A tryptophan on a β-strand, with a tyrosine right beside it, is the landmark of this site on a bacterial YdhG-like domain-containing protein. The surrounding strands and loops offer more aromatic side chains, exposed backbone and scattered charges.

Target sequence: MATTDKATKEQQAVVDKIDSMPEPYRSIGRRLHEAILSAGPKLKPRLWYGMPGYATGRSTPVIVFFRLDDELMTFGLTEKAQVQRDPAATDALLPCAWYLNEFDEATAVRVGEIVRSAFGE

The starting design is a three-helix minibinder of 64 residues: STAAQRFFRRQRASLLQNMPNLSPEFLEKYDRAEAIKAVIMDELPEDASDAEVQALFRELEAQQ

Predicted complex (target, then binder):
């Protein structure tokens, strides 16, 4: 099952990338990973330009990703996400990037909403 | 500008909307990392190994 073996390697590469991060970002990254996969249990993790990325399949585009640049962790949507304007918004901005320096339950809820929306749910 | 540069410009705009109090020092570090990542996205396939990405990152970082 070469496809299954490759999917396992891709998932492990994401886990290894997160585990390579210094604290507190390793703990935040683990919680973010769990929140993303909880919102989309069929999502396939893989590295996307060396960043933890998530897609609906191994051959479909990465939709959601996050990264750590020094001490700046950001969570983002690619151009392949189904980004929807907040119906209460008073401006034309489409949200596609967030800064994180902590991770609480409210953050996990919001991440889940963003992920489900990004995949058309 | 390249597609990668435009992608990161949109990411930066959204980040600044969400975090209006980022210091100039933070933005300088962010912009240096973004410049390197844009080159990585232009030069490597999206499925490049972590080792390949990190090697190119170190090379580009040394040029800054």
């Amino acid at each position: 099952m070469a496809t299954t073996d490759k999917a396992t390697k891709e998932q492990q590469a994401v886990v290894d990338k997160i585990d390579s991060m210094p604290e507190p970002y390793r703990s935040i990254g683990r919680r973010l990973h769990e929140a993303i996969l909880s919102a989309g249990p069929k999502l396939k993790p893989r590295l996307w330009y060396g960043m933890p990325g998530y897609a609906t399949g191994r051959s479909t585009p990465v939709i959601v990703f996050f990264r750590l640049d020094d001490e700046l962790m950001t969570f983002g949507l690619t151009e392949k996400a189904q980004v929807q304007r907040d119906p209460a918004a008073t401006d034309a901005l489409l949200p596609c990037a967030w800064y994180l320096n902590e991770f609480d339950e409210a953050t996990a809820v919001r991440v889940g909403e963003i992920v489900r929306s990004a995949f058309g749910e | 500008s390249t597609a990668a540069q435009r992608f990161f410009r949109r990411q930066r705009a959204s980040l600044l909307q969400n975090m209006p109090n980022l210091s100039p020092e933070f933005l300088e570090k962010y912009d240096r990392a973004e410049a390197i990542k844009a080159v990585i996205m232009d030069e490597l396939p999206e499925d490049a190994s972590d080792a390949e990405v990190q090697a190119l990152f170190r090379e580009l970082e040394a040029q800054q």

Nothing here has been tested at the bench, so all structures and effects on binding are computed predictions. The landmark pair is target W48 and Y49. Each mutant is built on the working design, meaning the best so far, and compared with it. Mutations always refer to the binder.

## Mutant 1: F7V, F26M, L44E

With F7V, F26M and L44E, predicted affinity is far lower. Binder F7 normally rests against target W48, F65 and T78, whereas binder F26 and L44 only graze the surface. Valine probably cannot fill the ring's space, but the mutant cannot be placed reliably, and any of the three may contribute.

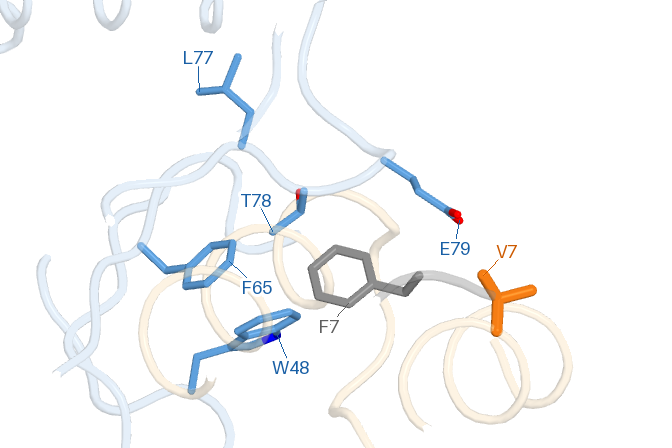
F7V laid onto the earlier design's pose, with the old side chain gray, the new one orange, and target residues including W48, F65 and T78 blue. Each close-up shows one of several predicted models, with close polar atoms joined by dashes; the text counts only contacts that most of the models share.

## Mutant 2: L15K, E34N, K37M

L15K, E34N and K37M together are expected to give a stronger binder. Binder K15 hydrogen bonds to target T74 and still lies against target Y99. On helix 2, N34 replaces a salt bridge to target R67 with a hydrogen bond, and M37 trades a salt bridge to target D69 for nonpolar contact with target M51. Those charge pairs appear dispensable, though no single mutation can be credited. All three enter the working design.

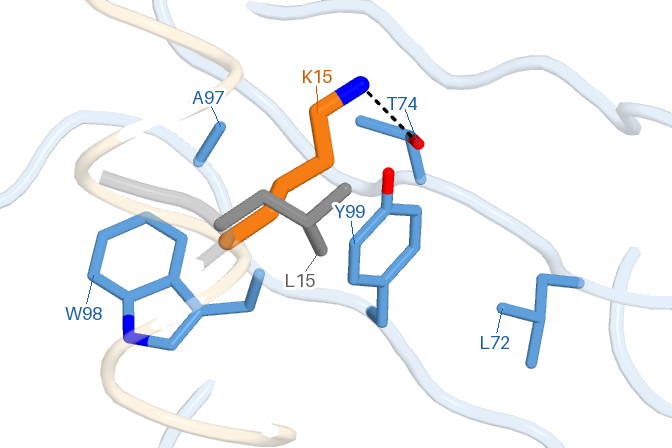
L15K beside target T74, A97, W98 and Y99.

## Mutant 3: E46R, D50E, Q54M

Predicted affinity drops sharply with E46R, D50E and Q54M. In the working design, binder E46 pairs with target R46 and lies over target W48 and Y49, while binder D50 pairs with target K17. The mutant has no dependable bound structure. Placing one arginine opposite another is the likeliest problem, since D50E keeps its charge and binder Q54 has little contact to lose.

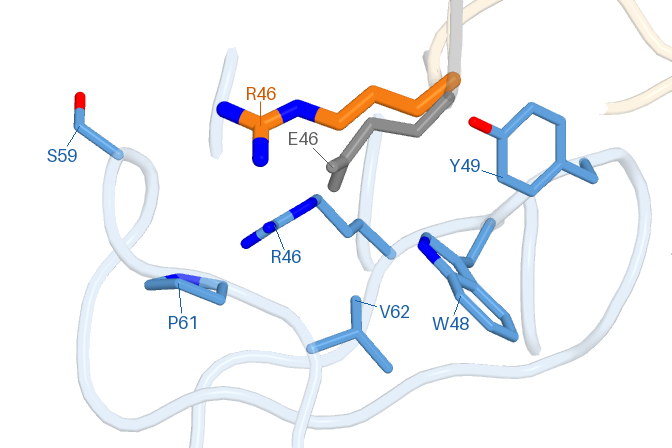
Binder E46R with target R46, W48 and Y49.

## Mutant 4: Q11R, M19N

The mutant carrying Q11R and M19N is expected to be a much weaker binder. Binder Q11, on helix 1, fits against target F65 and A97 and hydrogen bonds to the backbone of target L77 and C96. Arginine is longer, and its side chain cannot accept hydrogen bonds as an amide can. M19N also shortens a loop residue that touches target Y99. Either could matter, as the mutant's placement is uncertain.

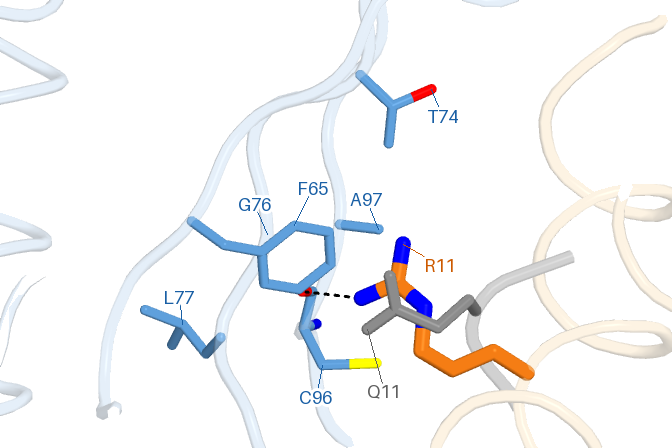
Q11R near target F65, L77, C96 and A97.

## Mutant 5: F26G, Y30F

F26G with Y30F gives far lower predicted affinity. Both original helix 2 rings lean on target L72. Afterwards, G26 has no lasting contact and F30 merely brushes target D69. Uncovering the target's leucine may be costly, and glycine may also loosen the helix.

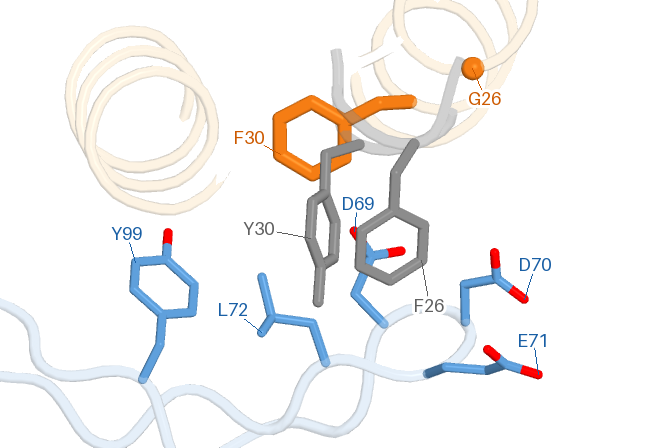
Y30F and F26G with target D69, L72 and Y99.

## Mutant 6: F7I, Q11W, M41F

A much weaker binder is expected from F7I, Q11W and M41F. Binder F7 and M41 both touch target W48 in the working design, and Q11 bonds to the target's backbone. No trustworthy complex emerges to show what replaces these contacts. Plausibly, tryptophan is too bulky for the glutamine's spot and isoleucine is a poor substitute for a flat ring.

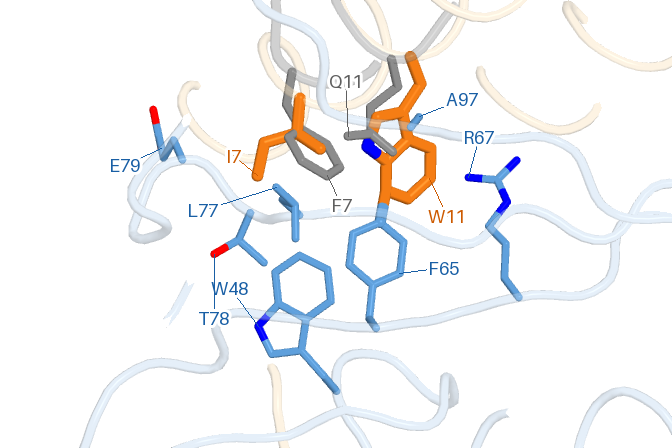
Q11W and F7I among target W48, F65, L77 and A97.

## Mutant 7: F7S, K15M, Q54M

Predicted affinity is lower after F7S, K15M and Q54M. Serine gives up the ring's contacts with target W48, F65 and T78, and the unchanged binder Q11 loses its backbone hydrogen bonds. This suggests that F7 helps hold its neighbour in position. Binder M15 settles against target T74, A97 and W98 without the lysine's hydrogen bond, while position 54 stays marginal.

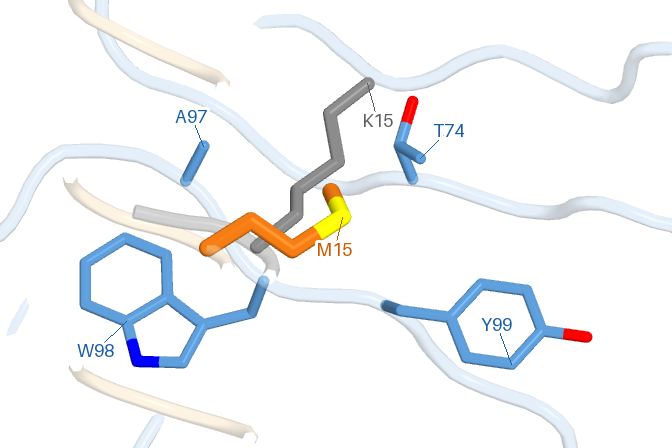
K15M next to target T74, A97, W98 and Y99.

## Mutant 8: K15L, F57K

K15L and F57K raise predicted affinity. Back at position 15, leucine forgoes the hydrogen bond to target T74 and covers target A97, W98 and Y99. On helix 3, K57 forms a salt bridge with target D69, where phenylalanine had no steady partner. Both suit their surroundings, but since mutant 2 improves with the reverse swap at 15, leucine's own advantage is unproven. Both are carried forward.

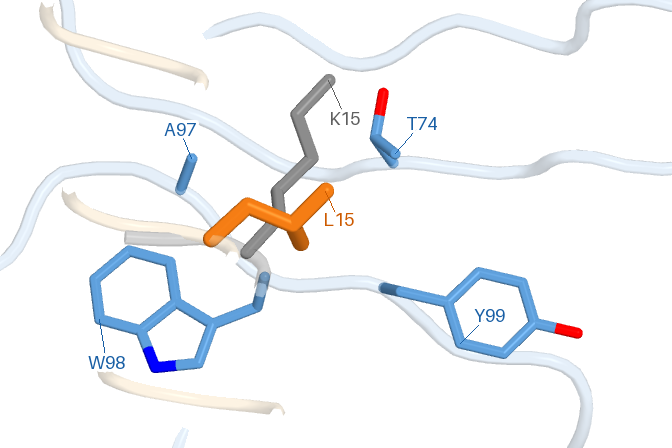
K15L facing target T74, A97, W98 and Y99.

## Mutant 9: S14T, L22W, E46L

Combining S14T, L22W and E46L is expected to make a weaker binder. Binder S14 hydrogen bonds to the backbone of target C96 and A97; threonine bonds to target L94 instead, perhaps to accommodate its extra methyl. Binder L46 keeps the main-chain bond to target Y49 but loses target R46 and W48. New contacts from binder W22 to target L72 and Y99 apparently do not compensate.

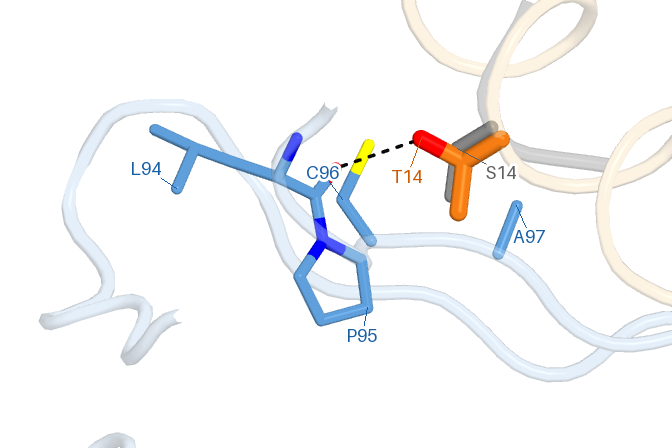
S14T along target L94, P95, C96 and A97.

## Mutant 10: F8A, R10L, L15A

F8A, R10L and L15A leave predicted affinity far lower. All three trim helix 1. Binder L10 cannot keep the salt bridge to target E79, A8 loses a faint contact with target R67, and A15 hardly reaches target A97, leaving target W98 and Y99 behind. The cost probably combines lost nonpolar burial with a lost charge pair.

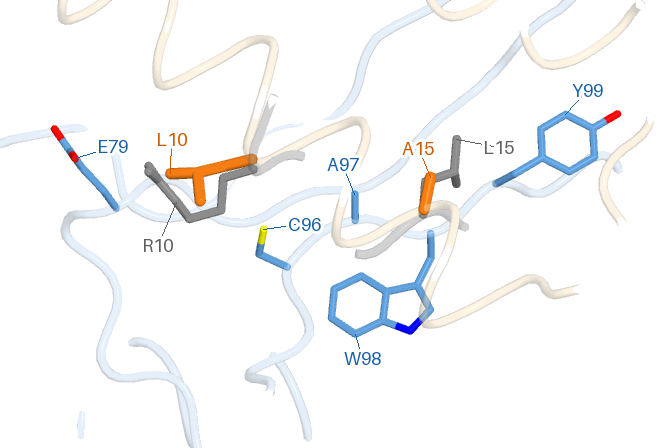
L15A and R10L with target E79, A97, W98 and Y99.

## Mutant 11: S14M, N34W, V53L

With S14M, N34W and V53L, the design is expected to be a far weaker binder. Methionine lacks the hydroxyl that bonds to the target's backbone, W34 touches target R67 without a hydrogen bond, and L53 keeps target Y49 but loses target G50. Binder Q11 and L15 also shed contacts, as if the added bulk were lifting helix 1.

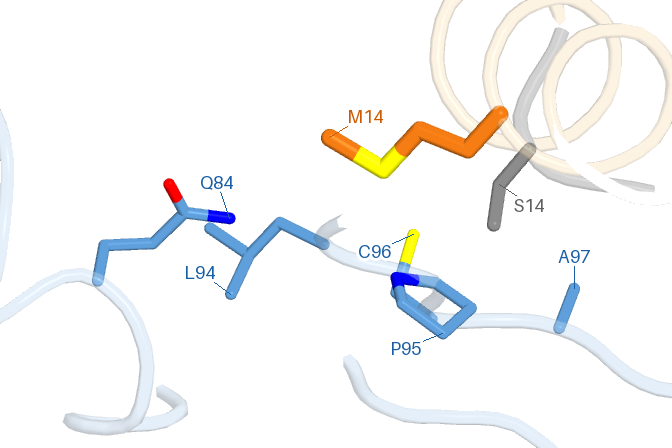
S14M beside target L94, C96 and A97.

## Mutant 12: Q11R, F26G, A33L

Q11R, F26G and A33L lower predicted affinity. Unlike in mutant 4, R11 finds a place, pairing with target E79 and keeping the bond to target L77. However, it loses the bond to target C96 and the contact with target F65. Binder G26 largely releases target L72 and Y99, while L33 touches target D69 as alanine did, and binder K57 loses its salt bridge. Arginine again looks like an incomplete replacement for glutamine, though the glycine may share the blame.

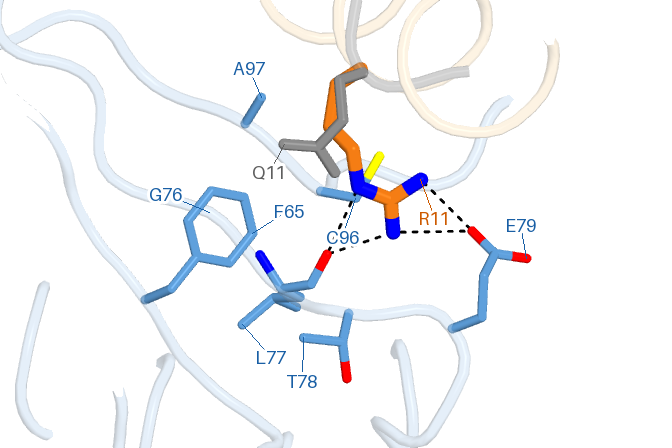
Q11R with target F65, L77, E79 and C96.

## Mutant 13: F8E, M41W, E46W

Predicted affinity falls steeply with F8E, M41W and E46W. Binder W41 retains target Y49 but no longer meets target W48, and E8 forms no steady pair with nearby target R67. Binder W46 preserves the loop's packing and main-chain bond, yet cannot form the salt bridge to target R46. Larger rings seem to be no automatic match for an aromatic patch.

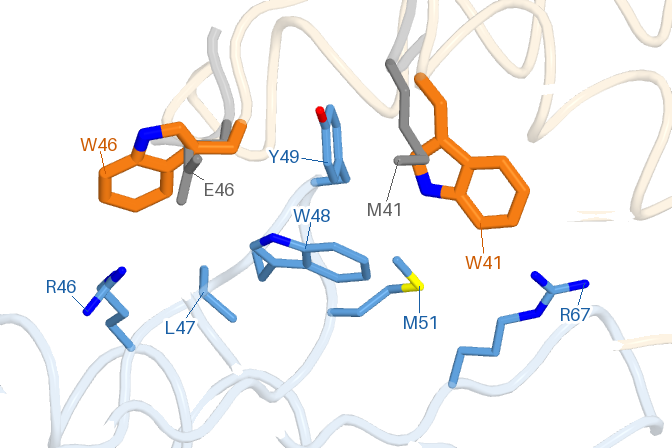
E46W and M41W around target R46, W48 and Y49.

## Mutant 14: L15Y, L44Y

The L15Y and L44Y pair is expected to yield a weaker binder. Binder Y15 keeps target A97, W98 and Y99 and adds target T74, while loop position 44 still only skims target Y49. The contacts do not explain this result.

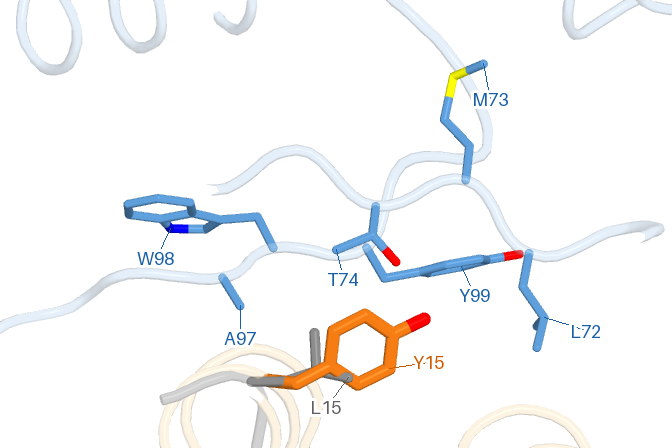
L15Y against target T74, A97, W98 and Y99.

## Mutant 15: A33Y, N34Y, M37W

For A33Y, N34Y and M37W, predicted affinity is lower. Binder Y33 extends to target D70, and W37 keeps target M51 while adding target R67 and a hydrogen bond to target D69. Binder Y34, though, loses the asparagine's bond to target R67 and finds no other partner. That loss, or crowding among the new rings on helix 2, may outweigh the added contact.

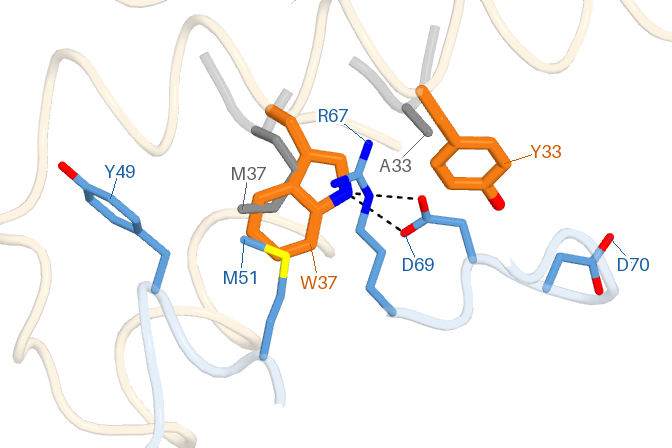
M37W and A33Y near target M51, R67, D69 and D70.

## Mutant 16: F7Y, L15P, I40A

F7Y, L15P and I40A are expected to produce a much weaker binder. The binder shifts on the target: Y7 leaves target W48, F65 and T78, P15 and A40 make no stable contact, and R10 loses its salt bridge. Proline probably distorts helix 1, and the tyrosine's hydroxyl may fit poorly where phenylalanine sat.

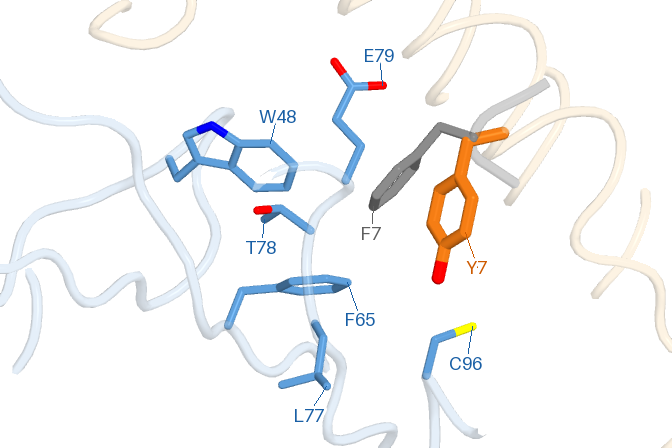
F7Y with target W48, F65, L77 and C96.

## Mutant 17: M19K, F26L, E28R

Predicted affinity is higher with M19K, F26L and E28R. Binder K19 lies against target Y99 as methionine did, L26 keeps target L72 while releasing target Y99, and position 28 remains out of contact. Elsewhere, binder F7, F8 and L15 gain contacts, although the K57 salt bridge disappears. Lysine can interact favorably with an aromatic ring, and helix 1 may sit better, but the cause is not isolated. The working design takes all three.

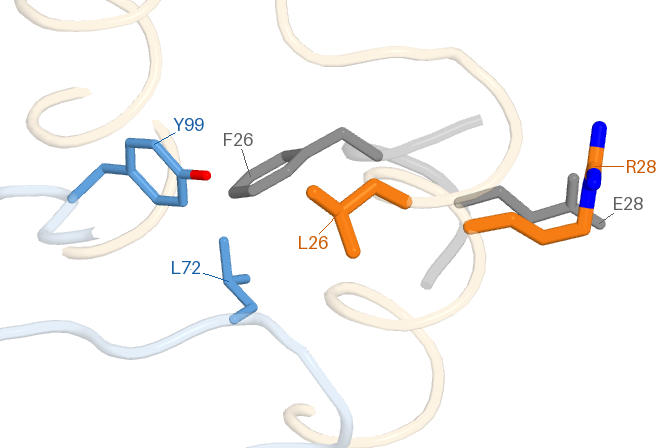
F26L and E28R shown with target L72 and Y99.

## Mutant 18: S14P, D50T, V53M

S14P, D50T and V53M bring predicted affinity down a long way. Proline removes the serine's bonds to target C96 and A97 and likely strains helix 1. On helix 3, T50 loses both the salt bridge to target K17 and the contact with target L47. Binder M53, like leucine before it, reaches target Y49 but not target G50.

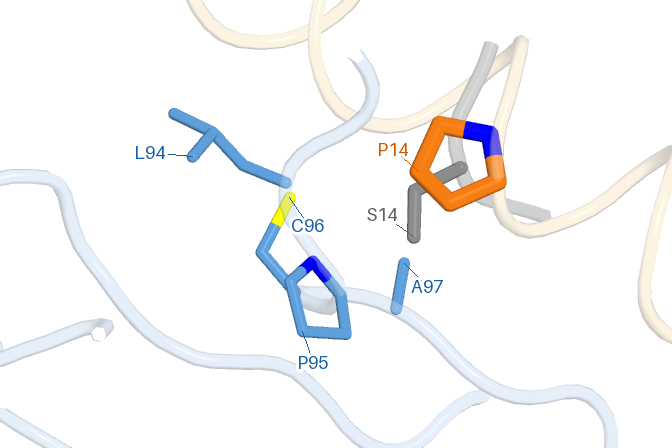
S14P alongside target L94, P95, C96 and A97.

## Mutant 19: F8Y, M41V

A weaker binder is expected from F8Y and M41V. Binder Y8 only glances off target R67, where phenylalanine made firm contact, and V41 keeps target Y49 but loses target W48. As tryptophan at 41 loses the same contact, methionine's slim, flexible chain may be what spans both rings.

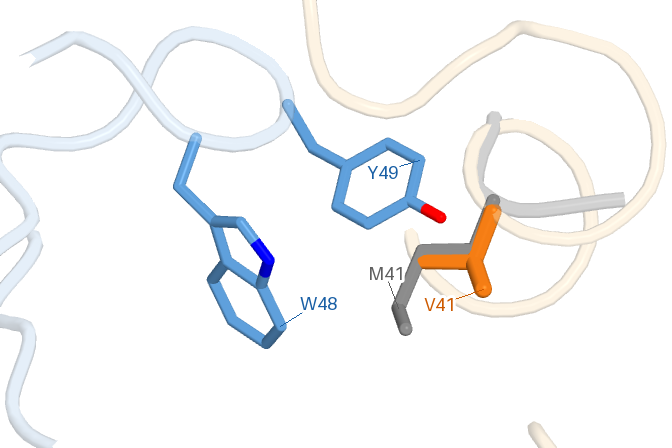
M41V beside target W48 and Y49.

## What this target wants

The best design overall is mutant 17, which is expected to be a far stronger binder than the start. It carries M19K, F26L, E28R, N34 in place of glutamate, M37 in place of lysine, and F57K.

Final sequence: STAAQRFFRRQRASLLQNKPNLSPELLRKYDRANAIMAVIMDELPEDASDAEVQALKRELEAQQ

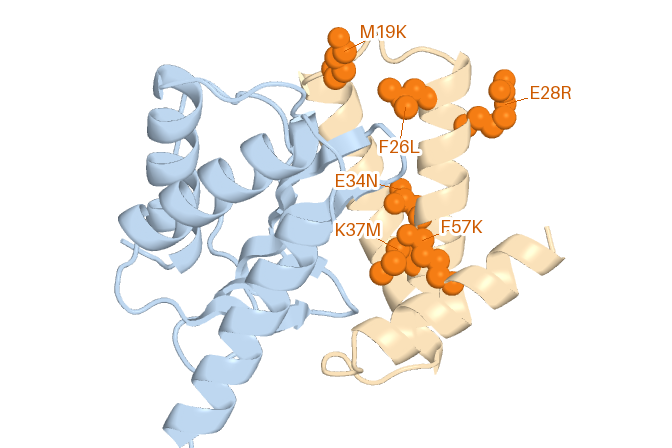
The whole final complex, with the target pale blue, the binder pale orange, and side chains that differ from the start as orange spheres.

Every mutant combines mutations, so preferences at single positions are inferences. On helix 1, the predictions favor phenylalanine at 7 against target W48 and F65, and glutamine at 11 and serine at 14 to hydrogen bond to the target's backbone. They also favor arginine at 10 opposite target E79, and leucine, or possibly lysine, at 15 beside target Y99.

Around target W48 and Y49, the favored binder residues are a flexible methionine at 41, a compact valine at 53, and acids at 46 and 50 facing target R46 and K17. Along helix 2, the predictions support a hydrophobic side chain at 26 over target L72, a small amide at 34 for target R67, and methionine at 37 against target M51.

The changes to avoid, by these predictions, are proline or glycine in the contacting helices, small residues at 7 or 15, larger ones at 11 or 14, and loss of the acids at 46 and 50. Extra aromatic bulk also looks unhelpful: every mutant that introduces tryptophan or tyrosine has lower predicted affinity, even when it touches more of the target.